# Mutating a minibinder against Exonuclease RNase T and DNA polymerase III

The target is Exonuclease RNase T and DNA polymerase III from Micrococcaceae, or possibly one domain of it: MIPGLDFVAIDFELANAKHSSICQIGLVKVRDGVLGKTHTHFVMPPAGQQNFGHRQIAVHGITRRMIDGADGWDLMLPRLEAFTGDLPLVAHNVVAERSMIRQTTEAIGLTPPPFTFYCTQRAAQLHLPGQESYRLNMLVESLGLPPLQHHDAGEDAAAAAHLAVRLSELSGISDVHALFPAMKPSPSANRASKKSD

The starting design is an 81-residue minibinder: MTIDEIDELIFFGQSSGISKKEAKEKLKKAGLIFTKEELKEKKEEFKNKKDGKFKLSDNSEISGEEFFKLIEILSKFFYPN

The two are predicted to dock like this:
């Protein structure tokens, strides 16, 4: 139990090369450093982005047929908002996830919610300098975290959550807003919370 | 109702979520959802209590705003426009 370590780990899969083509969402909520249930859900990408690229299928194994009947982003985004509340969203390469949320949301004519984003790769670079690689699978292996079995958005979100918890343990920083370096969003936010203990 | 049950309800009918029938049963036991009119009443009730904090049976807290968003999602699913 790590009081103050509260966040939602996320990962997305894309149908094609466009960041507006989210087709799977993976979520793990962490409360006081304890992982909740892994949520893995298909998403029907916005109209015009429902084609599946061979490269993407080769990576994640999701086909257009597999997502038949899935809710669109217009229904999934409110669920993500309700699940997240005021908690920060955490991803291993969060710049990518932030862009995917923005572009998929804009593709349906909506404005992205004002989520707070934190990056486990940057936190690992800060708290574990000198690693040979900061790729998620390599950090999972080197730190002895639960291994990744598939390219599945839920498993990848869970791996990022485990990494964040381990970084908290190794650094002695329990406050989620102090554990992570601040993101550089376009011009609105620049507060660095990494010095809080 | 526990915080984990709230989280499950948010994703009812999705790939790894609980079924629509199971969601209806959980909501009925919690006294939250019944008819379209009752949903509208609950939606309005929690809209006016968004700043409040509510203890769940597992001692977790949820805000009125979080409950309002849950009720909105369930309303759209059970009574789509």
């Amino acid at each position: 139990m790590i009081p103050g370590l509260d966040f939602v780990a996320i990962d997305f899969e894309l149908a094609n090369a466009k960041h507006s083509s989210i087709c799977q969402i993976g979520l793990v909520k962490v409360r006081d450093g304890v992982l909740g249930k892994t949520h893995t859900h298909f998403v029907m990408p916005p109209a015009g982005q429902q084609n599946f690229g061979h490269r993407q299928i080769a990576v994640h194994g999701i086909t257009r047929r597999m997502i038949d009947g899935a809710d669109g982003w217009d229904l999934m985004l409110p669920r993500l908002e309700a699940f997240t509340g005021d908690l920060p969203l955490v991803a291993h390469n969060v710049v990518a996830e932030r862009s995917m949320i923005r572009q998929t949301t804009e593709a349906i004519g909506l404005t992205p919610p004002p989520f707070t984003f934190y990056c486990t790769q940057r936190a690992a670079q800060l708290h574990l300098p000198g690693q040979e690689s900061y790729r998620l699978n390599m950090l999972v292996e080197s730190l002895g975290l639960p291994p990744l079995q598939h390219h599945d958005a839920g498993e990848d979100a869970a791996a990022a959550a485990h990494l964040a918890v381990r970084l908290s343990e190794l650094s002695g920083i329990s406050d989620v807003h102090a554990l992570f370096p601040a993101m550089k969003p376009s011009p609105s936010a620049n507060r660095a919370s990494k010095k809080s203990d | 109702m526990t915080i984990d049950e709230i989280d499950e309800l948010i994703f009812f009918g999705q790939s790894s979520g609980i079924s629509k029938k199971e969601a209806k049963e959980k909501l009925k036991k919690a006294g939250l959802i019944f008819t379209k009119e009752e949903l509208k009443e609950k939606k309005e009730e929690f809209k006016n209590k968004k700043d409040g904090k509510f203890k769940l049976s597992d001692n977790s807290e949820i805000s009125g705003e979080e409950f309002f968003k849950l009720i909105e999602i369930l309303s759209k699913f059970f009574y789509p426009n």

The site lies where a target helix, carrying M76, R79, A82 and F83, meets strands carrying L27, K29 and H39 to F42. A binder loop sets F11 between them and runs along the strand edge, while binder helices 1 and 4 add contacts.

All structures and effects described here are predictions from a model, as binding has not been measured. Each variant is compared with the template, the best design so far, from which it is made.

## I73→V

With I73→V in helix 4, the variant ranks far higher and becomes the template. Isoleucine rests against target R79, whereas the shorter valine meets A82. Binder F77 gains target P78 and A82, although helix 1 loses its contacts with target R31. The smaller side chain may let helix 4 settle better.

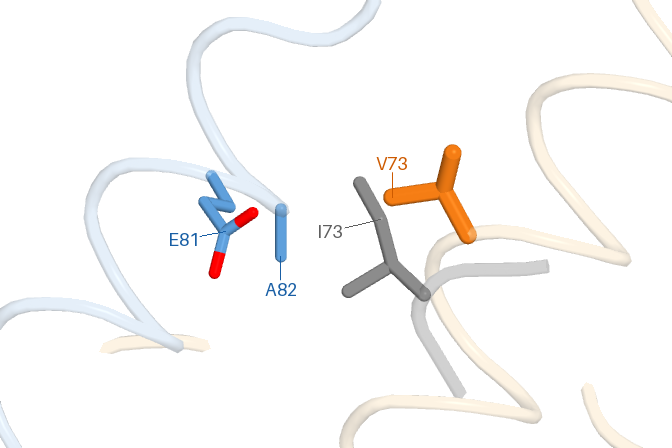
I73→V beside target E81 and A82, with the old binder laid onto the new pose, the old side chain gray, the new orange and target residues blue. Here and below, any dashes link polar atoms that lie close in one sampled model; the description keeps to bonds found in a majority of the models.

## D7→W

D7→W in helix 1 ranks far lower. Aspartate forms a salt bridge with target K29 and lies against F83; with tryptophan, the binder cannot be placed reliably. The large ring probably does not fit here.

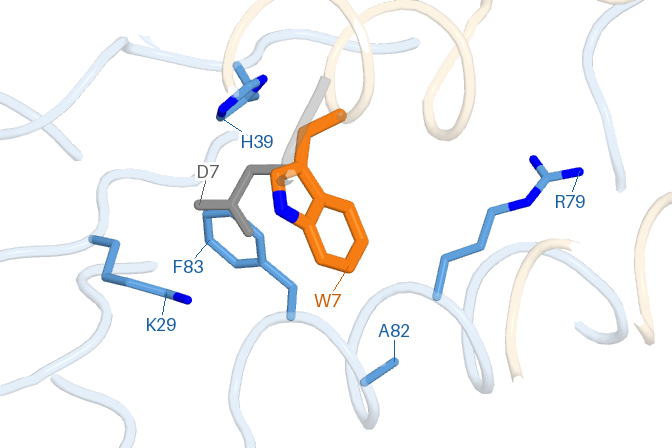
D7→W with target K29, H39, R79, A82 and F83.

## D7→T/L70→I

The pair D7→T/L70→I ranks higher and is carried forward. Threonine replaces the salt bridge to target K29 with a hydrogen bond and stays against F83. In helix 4, L70 has no steady partner, and I70 only grazes target A82. The binder shifts, its D4 forming salt bridges with target K29 and R31, and its E8 leaving target K37 to hydrogen-bond with H39. Neither mutation can be credited alone.

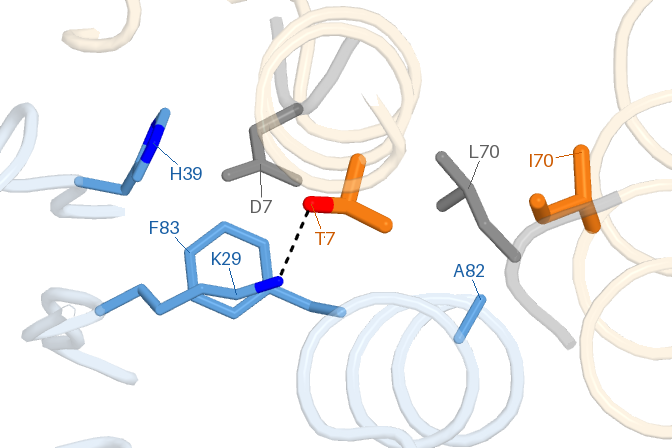
D7→T/L70→I with target K29, H39, A82 and F83.

## S16→T

The loop mutation S16→T ranks far lower. Serine hydrogen-bonds to target H39 and H41, while threonine merely brushes K37 and H39. The backbone hydrogen bond from binder F12 to target R79 also goes, suggesting that the added methyl group displaces the loop.

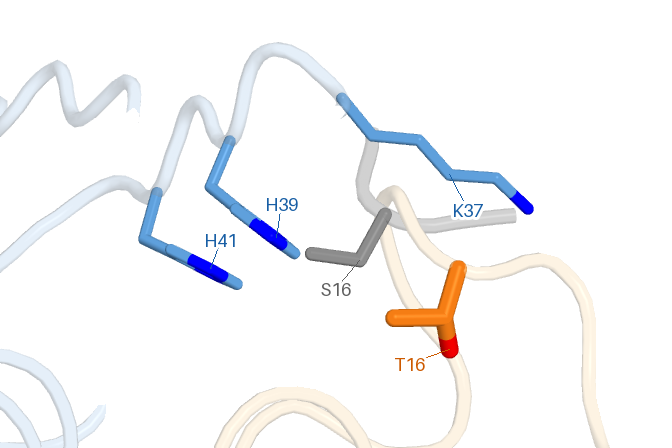
S16→T beside target K37, H39 and H41.

## F77→A

F77→A in helix 4 ranks far lower. The ring lies against target R79, but alanine makes no lasting contact. Binder K76 also loses target P78, and binder F12 its bond to R79. The ring may help hold the arginine where the loop can reach it.

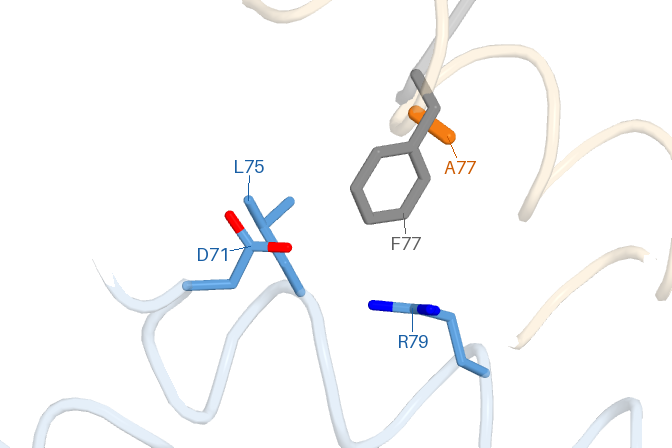
F77→A with target D71, L75 and R79.

## G13→A

With G13→A in the loop, the variant ranks far lower. Glycine only skims target H41, yet alanine leaves the binder's placement uncertain. The contacts explain little; the loop may need a backbone conformation that glycine adopts more easily.

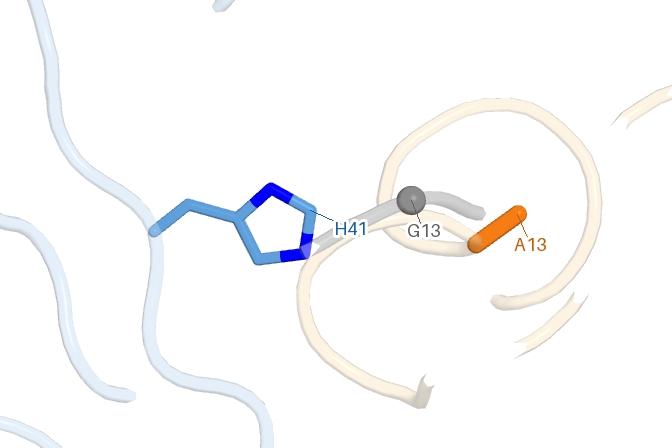
G13→A near target H41, with the variant laid onto the earlier design's pose.

## S15→E/V73→E

Together, S15→E/V73→E rank far lower. In the template, loop residue S15 hydrogen-bonds to the backbone of target T40, and binder V73 sits against target P78 and R79. The glutamates yield no dependable model of the complex, and either or both could be responsible.

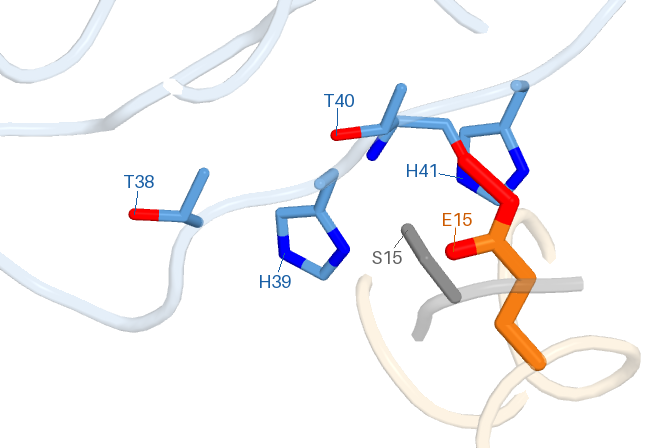
S15→E with target T38, H39, T40 and H41.

## F11→E

F11→E ranks far lower. The loop's phenylalanine nestles among target L27, H39, H41, M76, R79 and F83, whereas the glutamate variant finds no convincing position. Burying a carboxylate in this largely hydrophobic pocket is probably costly.

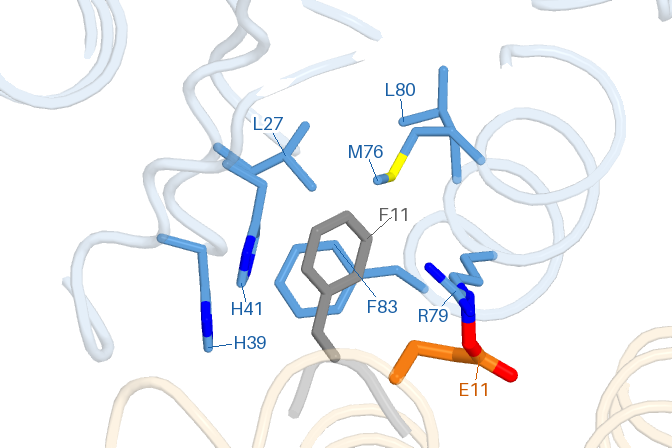
F11→E among target L27, H39, H41, M76, R79, L80 and F83.

## F12→I/E72→K

The variant F12→I/E72→K ranks far lower. Loop position 12 trades its backbone bond to target R79 for a glancing contact with H41, while position 72 in helix 4 loses its faint contact with target P78. Binder Q14 and S16 lose hydrogen bonds too. This suggests a disturbed loop, though the mutations' effects cannot be separated.

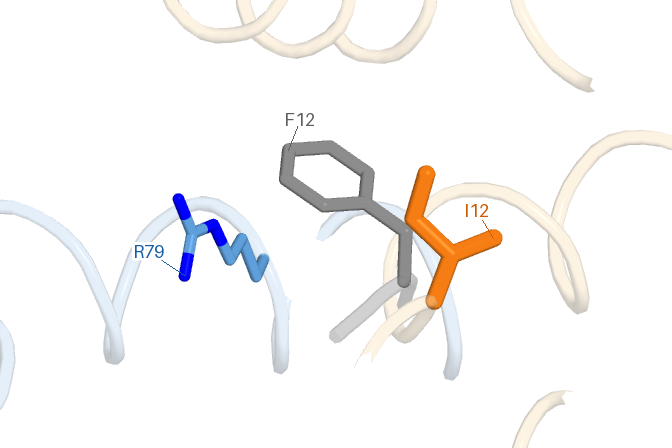
F12→I beside target R79.

## S15→E

On its own, S15→E ranks far lower. Glutamate keeps serine's contact with target T40 and the hydrogen bond to its backbone, so the contacts do not explain the drop. This mutation could account for the earlier pair's low rank, leaving the effect of V73→E unknown.

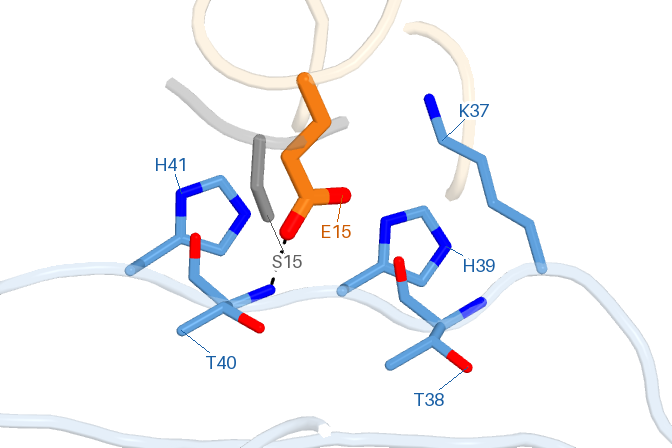
S15→E with target K37, T38, H39, T40 and H41.

## V73→I

The reversal V73→I ranks far lower. Valine meets target P78 and R79, while isoleucine meets P78 and A82. Binder I10, F12 and S16 lose contacts with target A82, R79 and H39, respectively. Valine leads in both backgrounds despite changing partners, so size probably matters more than any particular contact.

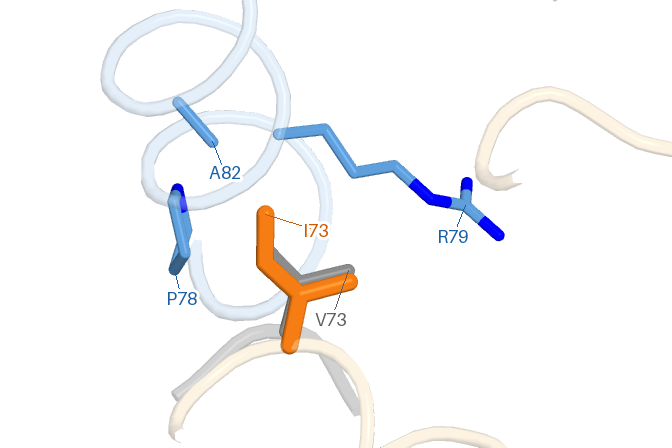
V73→I with target P78, R79 and A82.

## F11→M

F11→M ranks far lower. Methionine makes a backbone hydrogen bond to target H41, but of the ring's packing partners it retains only R79. Binder T7 and I10 lose hydrogen bonds as well. Hydrophobicity alone seems insufficient, and the pocket appears to favor a broad, rigid ring.

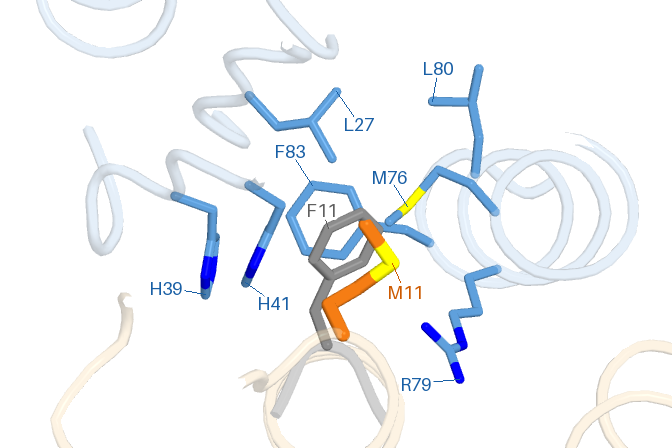
F11→M among target L27, H39, H41, M76, R79, L80 and F83.

## Q14→M/F77→L

With Q14→M/F77→L, the variant ranks lower. The loop's glutamine touches target H41 and hydrogen-bonds to the backbone of F42; methionine, lacking the amide, does neither. Leucine keeps target R79 and adds L75, while binder F12 and S16 lose hydrogen bonds. Either mutation may contribute to the decline.

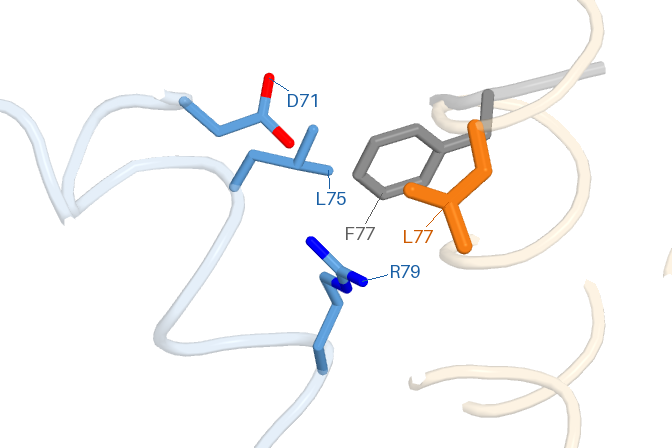
F77→L with target D71, L75 and R79.

## T7→E

T7→E ranks far lower. Threonine hydrogen-bonds to target K29 and touches F83, but glutamate gives no trustworthy placement, although its charge complements lysine. Since aspartate and threonine are accommodated and tryptophan is not, the position seems to require a short side chain.

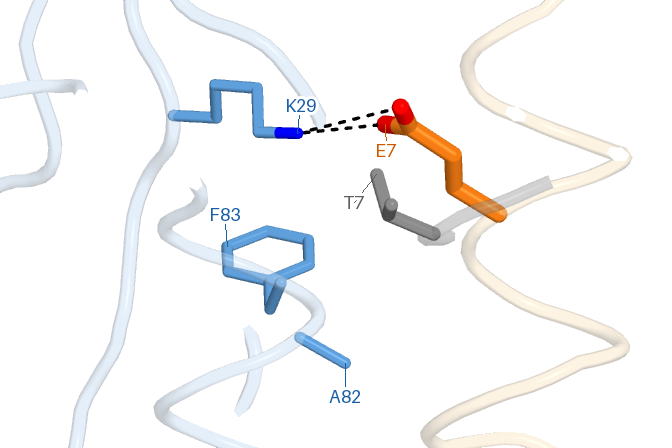
T7→E with target K29, A82 and F83.

## E72→N

E72→N in helix 4 ranks higher and becomes the template. Both side chains only brush target P78, so local contacts do not explain the gain. Binder Q14 now also rests against target F42, perhaps an indirect effect.

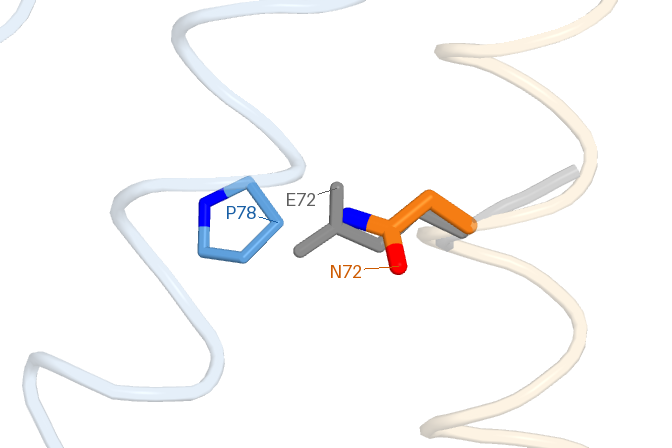
E72→N beside target P78.

## E66→Q

The helix 4 mutation E66→Q ranks lower. Glutamate has no regular target partner, whereas glutamine's amide hydrogen-bonds to the backbone of target A82. An added bond need not improve a design, and the contacts leave this result unexplained.

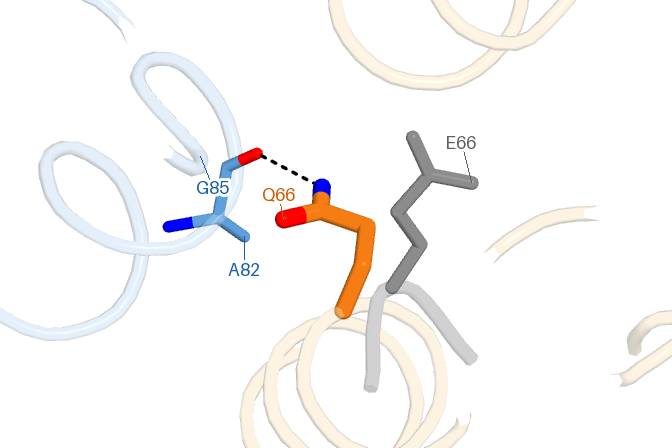
E66→Q with target A82 and G85.

## K50→P/E66→Q

K50→P/E66→Q ranks lower. Neither lysine nor proline at loop position 50 steadily engages the target. Binder Q66 again bonds to target A82, while binder Q14 loses its packing against target F42. Proline does not rescue E66→Q, and its own effect is unclear.

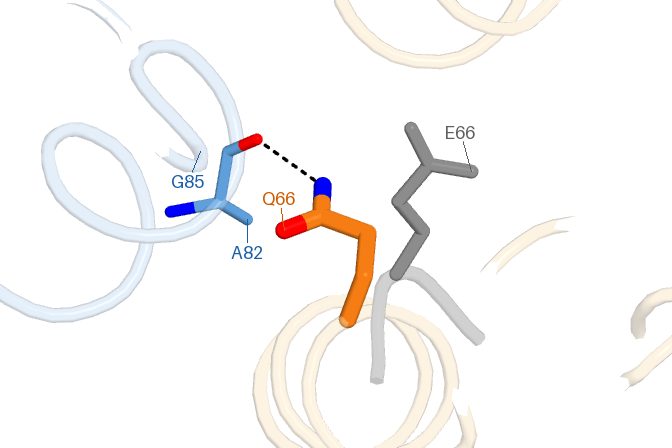
E66→Q in the paired variant, with target A82 and G85.

## The design with D7→T/L70→I/E72→N/I73→V

The best design ranks far higher than the start and has a confidently predicted interface. Its sequence is: MTIDEITELIFFGQSSGISKKEAKEKLKKAGLIFTKEELKEKKEEFKNKKDGKFKLSDNSEISGEEFFKIINVLSKFFYPN

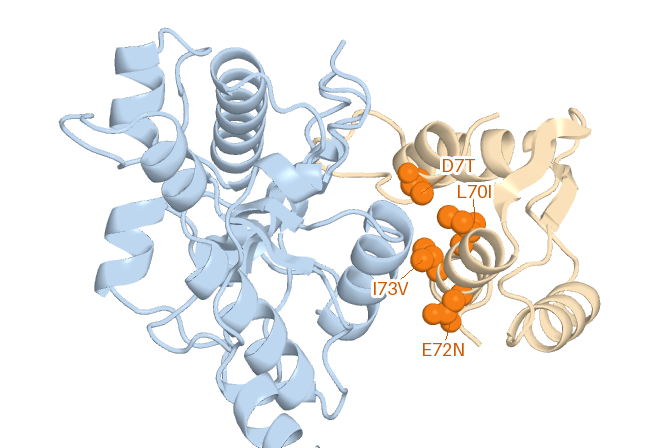
The final complex, with the target pale blue, the binder pale orange and side chains that differ from the start as orange spheres.

## What the target wants

The predictions favor phenylalanine at binder position 11, filling the pocket between the target's strands and helix. Around it they favor a loop that keeps G13, with polar Q14, S15 and S16 hydrogen-bonding along target H39 to F42. The backbones of binder I10 and F12 engage target R79.

In helix 1, the models prefer a short polar residue at position 7 beside target K29, and the best design pairs binder D4 with target K29 and R31. In helix 4, they prefer compact valine at 73 and a large hydrophobic side chain at 77, together covering target L75, P78 and R79. Asparagine is favored over glutamate at binder position 72, for unclear reasons.

The predictions argue against long or bulky side chains at binder position 7, losing the ring at 11, even an extra methyl group at 13, 16 or 73, glutamate at 15, glutamine at 66 and alanine at 77.